# A nanobody against the helices and tail of a DUF493 protein

The site on this DUF493 domain-containing protein from Cytophagales posed a mixed chemical problem. Its helices offered nonpolar side chains bordered by charges, while its C-terminal tail offered both hydrophobic surface and backbone hydrogen-bonding groups. A nanobody had to fit both surfaces at once.

Target sequence: MSDNFEAFKKKLDDQHDWPTDYLFKFIVPKSRETEVCDFLPKQKIKIKESKKGNYVSVSAMIEMNSSEEVMGIYEKAHKIEGLIAL

Starting nanobody: QVQLQESGGGLVQAGGSLRLSCAASGNNLDEGSFGWYRQAPGKERELVAGISAFGFTKYADSVKGRFTISRDNAKNTVYLQMNSLKPEDTAVYYCAVGKYLISFLLDRTSYWGQGTQVTVSS

Backbone model:
Amino acid sequence: MSDNFEAFKKKLDDQHDWPTDYLFKFIVPKSRETEVCDFLPKQKIKIKESKKGNYVSVSAMIEMNSSEEVMGIYEKAHKIEGLIAL
Amino acid sequence: QVQLQESGGGLVQAGGSLRLSCAASGNNLDEGSFGWYRQAPGKERELVAGISAFGFTKYADSVKGRFTISRDNAKNTVYLQMNSLKPEDTAVYYCAVGKYLISFLLDRTSYWGQGTQVTVSS
């Protein structure tokens, strides 16, 4: 766990009163959007395909109980090859 | 605006080590992802190692276990420790930073350094 990890967690705690809805926004290569369902509920996911078809925008508004939960989602998302977190 | 300055390149024998440094100046550097990229003659530029705003790392398969990326936010500096160097690691190495929390794609990189030459002799 790096200083960057702890600094971002502190920013989240400064900006939010937990629990609260948190907006996740990802861009993933086409065919990898279903991997997001491994850690975000399908019912809350909105998907928009790019006009070129190489990438898919994935967003979800999820109630989070802590900054630790938010960071846990980013840790899982990071493992998806080619993922961009906005 | 962001300025990046690479250092630490040079000539080294196969099996040797080098440590590249990338000194960054600018604002909001704690929100960006950094990467080391390389370009050998006749080849396209490729990602070697990346480190996200959170400290998550990613490595090209060809360098896993040999190279380590790290960042020191207090100094706004990103490092690439290169061990067990091979002739095929010979390239110009570039430091780059993007605007997203996690991004290691060439087309998403906002700022580039000038590059530092690494030459590995057999």

All structures and effects described here were computed, and none was measured in the laboratory. Numbering runs sequentially along each chain and follows no antibody scheme. Every mutation was made in the nanobody, and each design was compared with the best one so far, called the template.

## The CDR2 and CDR3 loops

Mutating phenylalanine 56 to glutamine was predicted to diminish binding. This CDR2 ring had rested against the target's Phe5, Tyr74, Glu75 and His78, and the mutant could not be placed reliably. A flexible amide was probably a poor substitute for a broad aromatic face.

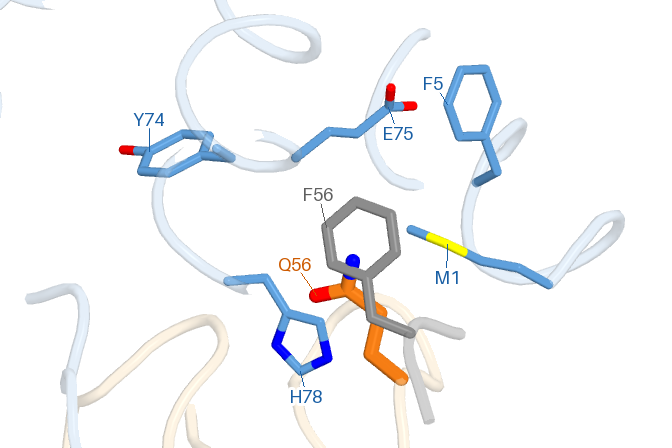
Phenylalanine 56 to glutamine near target Phe5, Tyr74, Glu75 and His78, with the old side chain gray, the new one orange and target residues blue. Each close-up shows one of several predicted models, with close polar atoms joined by dashes; a bond that most other predictions lack is treated as absent in the text.

The pair serine 52 to glycine and leucine 101 to alanine was expected to hurt. Ser52 in CDR2 had no stable contact, but Leu101 in CDR3 had touched target Phe8, Ala85 and Leu86 and shared a backbone hydrogen bond with Ala85. The binding geometry became uncertain, whether through lost hydrophobic bulk or a looser CDR2.

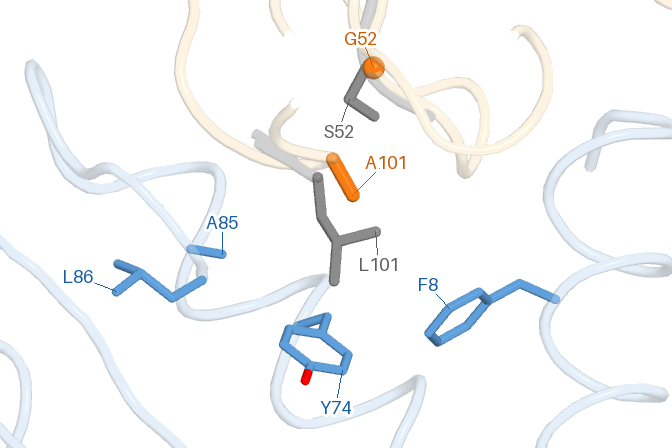
Leucine 101 to alanine and serine 52 to glycine, overlaid on the template near target Phe8, Tyr74, Ala85 and Leu86.

With phenylalanine 54 to proline, computed binding went up sharply. Proline kept the backbone hydrogen bond to target Phe5 and the packing against Phe8 and Met71, but gave up Tyr74 and a hydrogen bond to Ser2. The nanobody's Ile102 now reached target Tyr74, while its Leu105 left target Tyr55. The compact ring may have stiffened CDR2 and made room for CDR3. This design became the template.

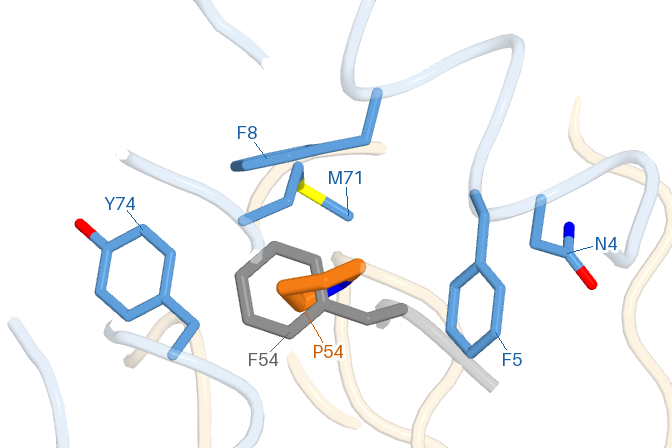
Phenylalanine 54 to proline beside target Phe5, Phe8, Met71 and Tyr74.

## CDR3 and the target's tail

Changing lysine 99 to leucine was predicted to be strongly deleterious, and left no dependable model of the complex. This CDR3 lysine had no lasting contact with the target, so the contacts did not explain the result.

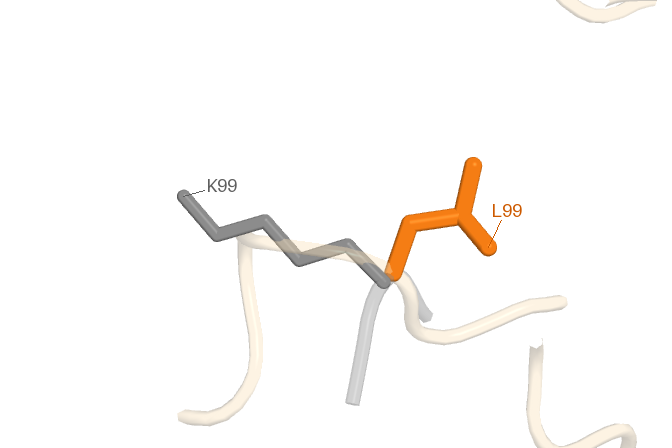
Lysine 99 to leucine, overlaid on the template, with no target residue close enough to show.

Combining glutamate 31 to leucine with tyrosine 100 to glycine was expected to hurt badly. The pair removed a CDR1 salt bridge to target Lys11 and a ring lying against target Ile84 and Leu86. No clear placement emerged, and the two effects could not be separated.

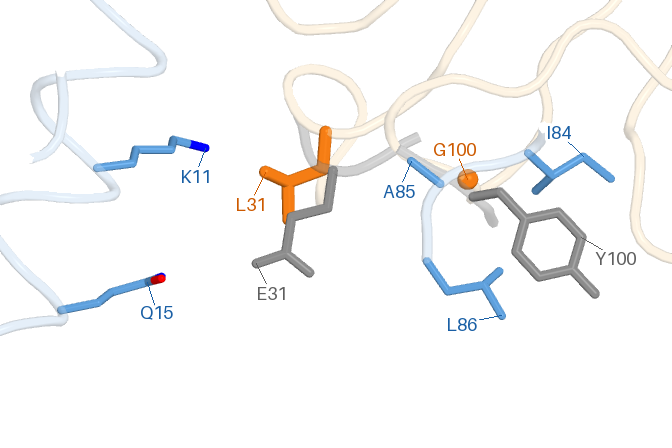
Tyrosine 100 to glycine and glutamate 31 to leucine, with target Lys11, Ile84, Ala85 and Leu86.

On its own, tyrosine 100 to alanine was predicted to be neutral. Alanine only grazed target Ile84, Ala85 and Leu86, while the nanobody's Ala53 gained contact with target Phe8. The ring thus appeared dispensable, although the template kept it.

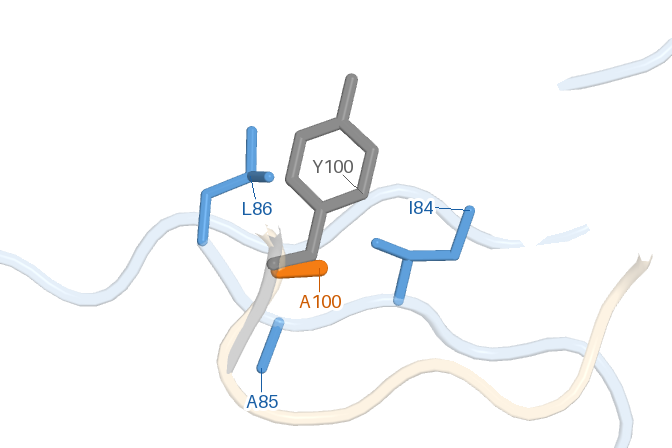
Tyrosine 100 to alanine beside target Ile84, Ala85 and Leu86.

Computed binding fell steeply with tyrosine 100 to tryptophan plus arginine 108 to methionine. Both original residues had leaned on target Ile84, and the mutant's position was unresolved. Either the bulkier ring or the lost charge could have disturbed CDR3.

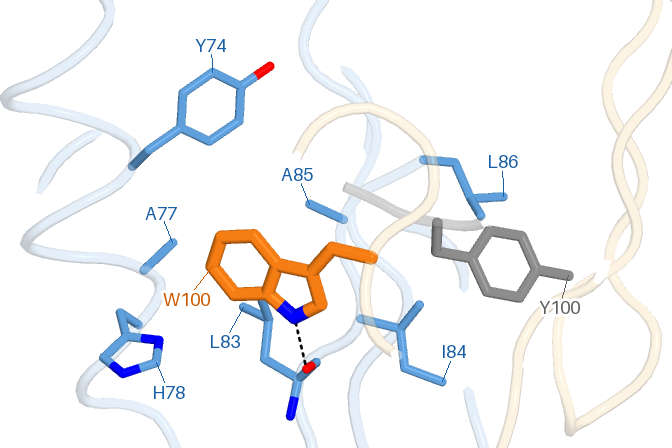
Tyrosine 100 to tryptophan near target Leu83, Ile84, Ala85 and Leu86.

## The helical face and the adjoining tail

Glycine 55 to isoleucine, made with phenylalanine 56 to tyrosine, was predicted to diminish binding greatly. Gly55 had skimmed target Asn4 and Phe5, beside Phe56 on the helices. The complex became ill-defined, perhaps because a branched side chain strained the turn or the added hydroxyl fitted poorly.

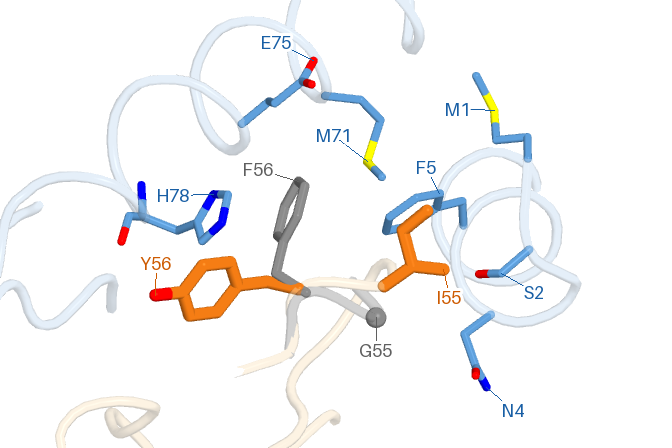
Phenylalanine 56 to tyrosine and glycine 55 to isoleucine, overlaid on the template near target Asn4, Phe5, Glu75 and His78.

Tyrosine 100 to phenylalanine was expected to hurt severely, and yielded no trustworthy arrangement of the chains. Only a hydroxyl had been removed from the ring against target Ile84 and Leu86. Since alanine also lacked that group and was tolerated, a lost hydrogen bond could not readily account for this.

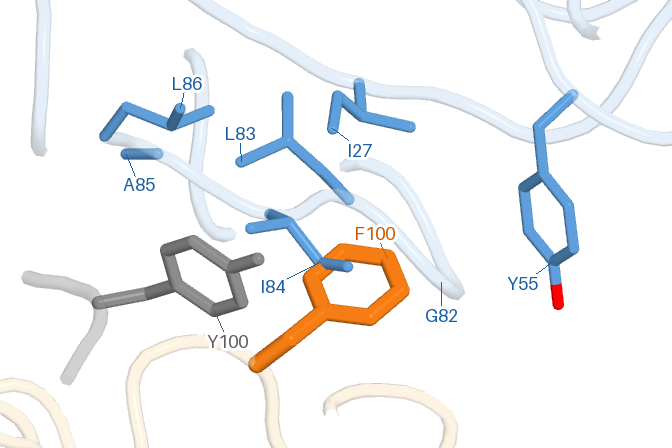
Tyrosine 100 to phenylalanine, overlaid on the template near target Ile84, Ala85 and Leu86.

Together, proline 54 to lysine and leucine 101 to tyrosine were predicted to be highly deleterious. Both original side chains had met target Phe8, and the mutant found no convincing fit. A charge and a larger polar ring may have suited that nonpolar patch poorly.

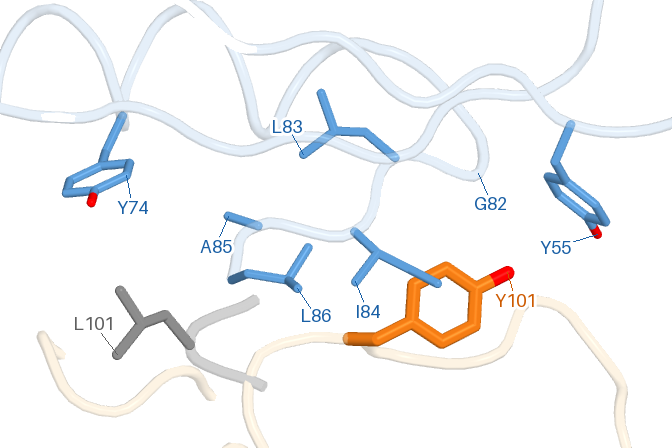
Leucine 101 to tyrosine, overlaid on the template near target Tyr74, Ile84, Ala85 and Leu86.

## The rim and core of the interface

A design with glutamate 31 to leucine, lysine 58 to arginine, leucine 106 to alanine and serine 110 to aspartate was predicted to boost binding. Position 31 lost its salt bridge to target Lys11. Position 58 traded a salt bridge with target Glu81 for a hydrogen bond to the backbone of His78, a role that suits arginine's guanidinium group. The two CDR3 positions stayed clear of the target. No single mutation could be credited, and all four entered the template.

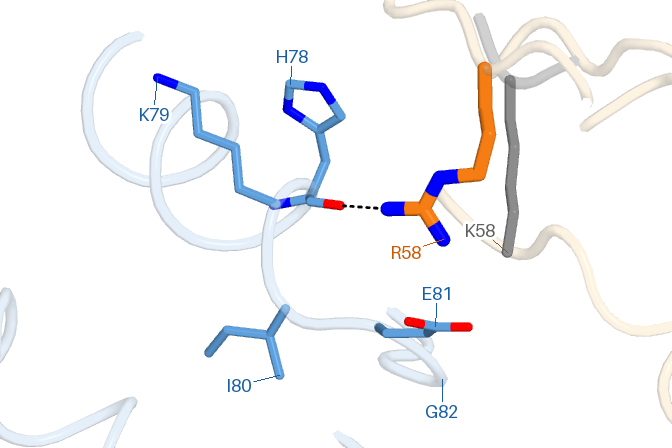
Lysine 58 to arginine near target His78, Lys79 and Glu81.

Threonine 57 to glutamate left computed binding essentially unchanged. This CDR2 position exchanged packing against target Met1 for a hydrogen bond from its backbone to target His78. The changes may have offset each other, and the template retained threonine.

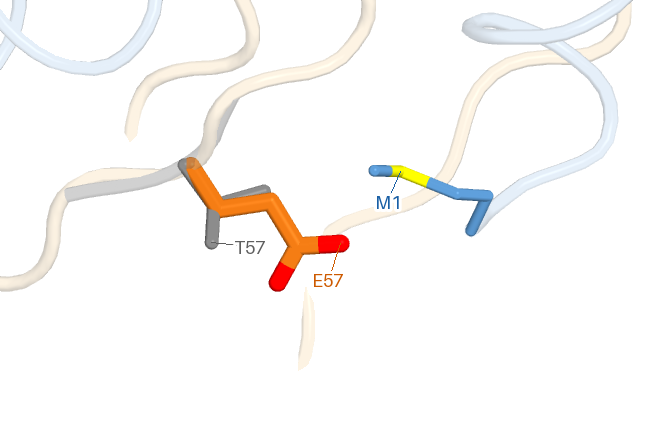
Threonine 57 to glutamate beside target Met1.

Proline 54 to lysine, arginine 58 to serine, isoleucine 102 to valine and serine 103 to aspartate together sent computed binding far down. The nanobody docked differently. Lys54 lacked the backbone bond to target Phe5 and reached His16, Ser58 moved to target Ile84 and Ala85, and Asp103 touched nothing consistently. Ile102 had contacted target Tyr74 and His78 and bonded to the Ala85 backbone, whereas Val102 lay against target Ile27, Ser50 and Ser57. The new contacts apparently could not replace the old.

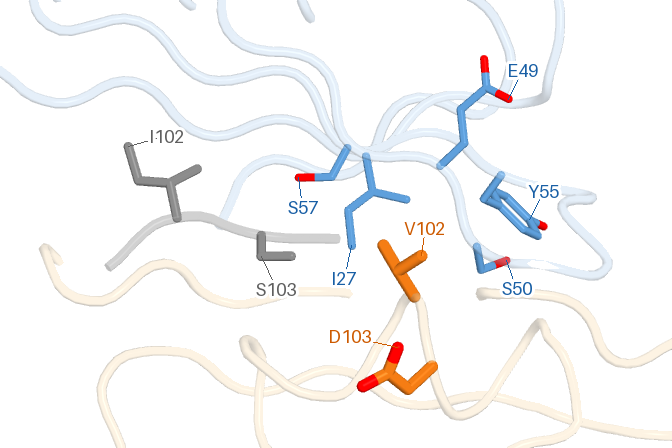
Isoleucine 102 to valine and serine 103 to aspartate, with the template superimposed, near target Ile27, Ser50 and Ser57.

Glycine 55 to leucine was expected to hurt considerably. Leucine pressed against target Asn4, which glycine had only brushed, and the nanobody's Leu101 gained target Tyr74. However, Pro54 lost its backbone bond to target Phe5, and framework Arg71 lost its contact with target Asn4. The extra bulk probably pushed CDR2 out of place.

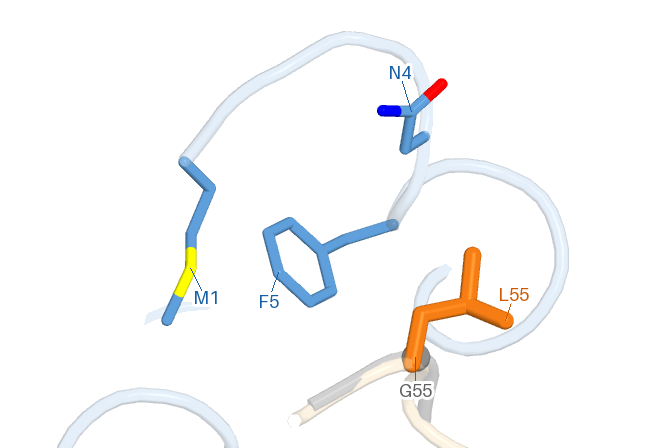
Glycine 55 to leucine near target Met1, Asn4 and Phe5.

Computed binding dropped heavily with proline 54 to phenylalanine, threonine 57 to isoleucine, tyrosine 100 to valine and leucine 101 to isoleucine. These mutations reshaped the contacts with target Met1, Phe8, Met71 and the tail, and no reliable docking remained. Undoing the favorable proline plausibly contributed, although its share was not isolated.

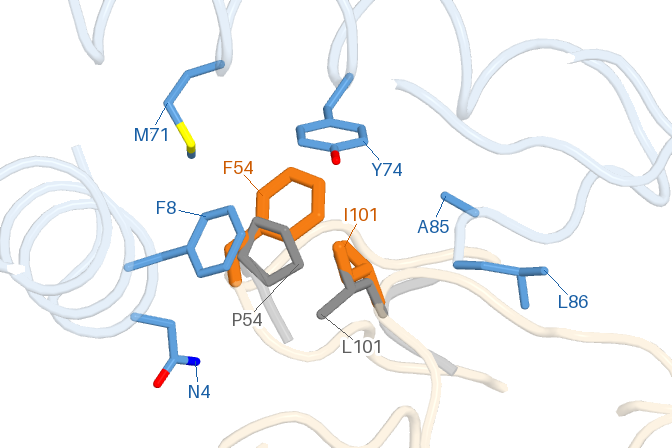
Leucine 101 to isoleucine and proline 54 to phenylalanine near target Phe8, Met71, Ala85 and Leu86.

## The loop residues around the contacts

Serine 103 to alanine was predicted to diminish binding substantially. Serine had made only glancing contact with target Leu83 and Ile84, and alanine made none, yet the whole nanobody shifted. It gained contacts with target Phe8, Tyr74 and His78, but lost the Pro54 backbone bond to target Phe5, the Arg71 contact with target Asn4 and the Tyr100 contact with target Ile84. The hydroxyl may have helped shape CDR3.

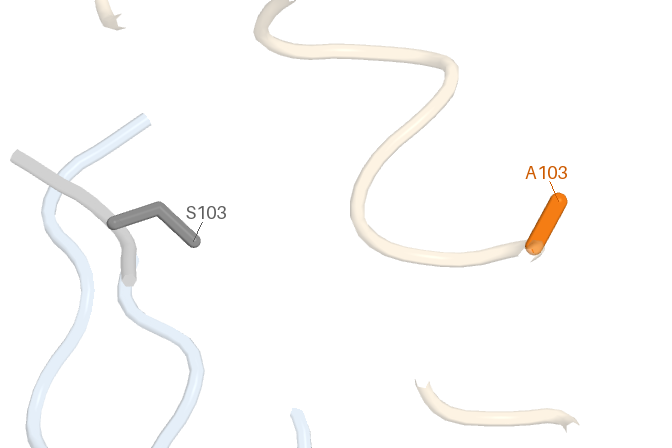
Serine 103 to alanine, with the template superimposed and no target residue close enough to show.

Glycine 32 to lysine with threonine 109 to valine was predicted to be beneficial. Neither position, in CDR1 and CDR3 respectively, engaged the target before or after, though Leu101 gained contact with target Tyr74. The effect was presumably indirect, and both mutations joined the template.

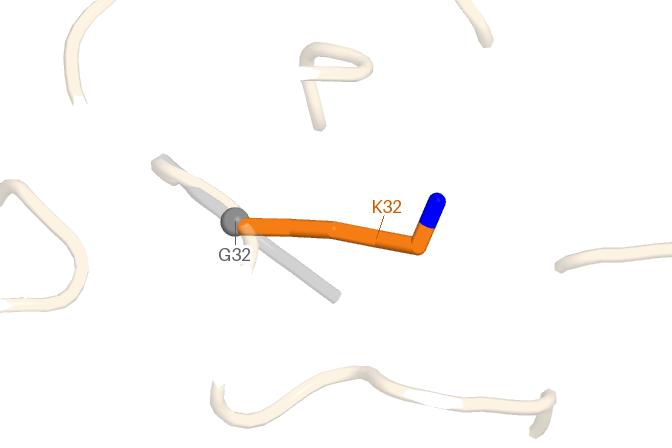
Glycine 32 to lysine, with no target residue close enough to show.

Glycine 98 to serine was expected to help, and was carried forward. Neither residue made a stable target contact, and Leu101 lost its contact with target Tyr74, so the contacts offered no explanation. Serine may have restrained the base of CDR3.

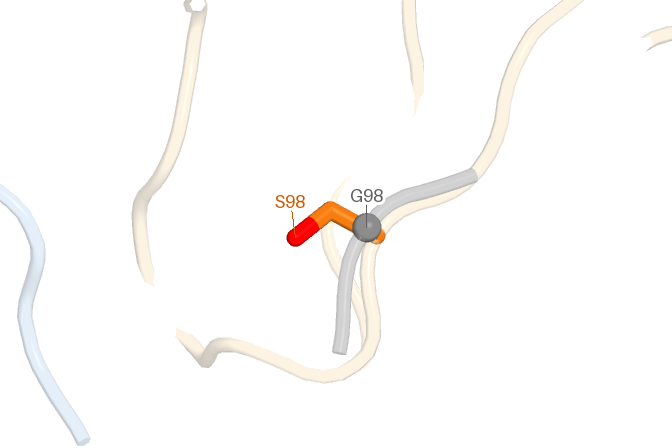
Glycine 98 to serine, with no target residue close enough to show.

Combining glycine 55 to arginine, threonine 57 to tyrosine, leucine 101 to glutamine and serine 103 to asparagine was predicted to be very deleterious, with no credible complex. Three small residues that had lightly touched the target grew larger, and the leucine against target Phe8, Ala85 and Leu86 became polar. Crowding, lost hydrophobic packing or both could have been responsible.

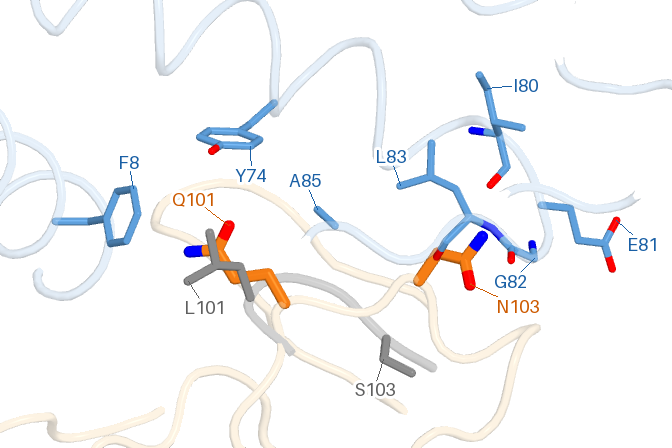
Leucine 101 to glutamine and serine 103 to asparagine, overlaid on the template near target Phe8, Leu83 and Ala85.

## What the target wants from a binder

The best design was the template that acquired Ser98. It also carried Leu31, Lys32, Pro54, Arg58, Ala106, Val109 and Asp110. Its interface was modelled with confidence, and its predicted binding far exceeded that of the starting nanobody.

Final nanobody: QVQLQESGGGLVQAGGSLRLSCAASGNNLDLKSFGWYRQAPGKERELVAGISAPGFTRYADSVKGRFTISRDNAKNTVYLQMNSLKPEDTAVYYCAVSKYLISFLADRVDYWGQGTQVTVSS

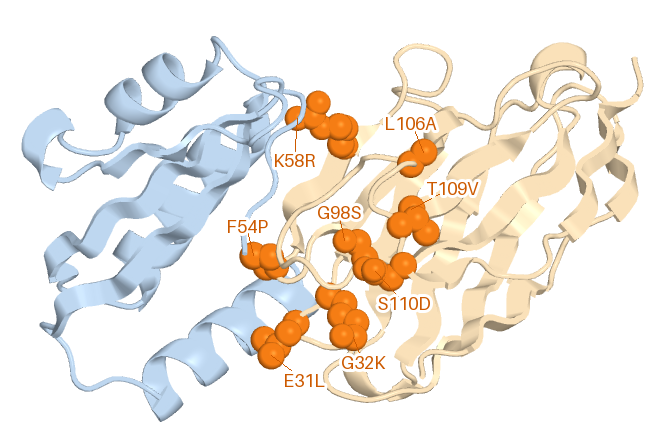
The final complex, with the target pale blue, the nanobody pale orange and side chains that differ from the start as orange spheres.

On the helices, the predictions favored a compact proline at nanobody position 54, against target Phe8 and Met71 and backbone-bonded to Phe5. Beside it they favored glycine at 55 and phenylalanine at 56, the latter spanning target Phe5, Tyr74, Glu75 and His78. Along the tail, they favored keeping the aliphatic Leu101 and Ile102, both backbone-bonded to target Ala85, although these were only mutated in combinations. Tyr100, Leu105 and Arg108 covered target Ile84.

At the rim, Asp30 formed a salt bridge with target Lys11, which Leu31 also touched in the final model. Arg58 bonded to the target's His78 backbone, and framework Arg71 and Asn73 held target Asn4.

The predictions argued against bulk at 55, glutamine at 56 and phenylalanine at 100, where tyrosine or alanine served. They also disfavored swapping Lys99 for leucine or Ser103 for alanine, so residues with little target contact could not be assumed free to change.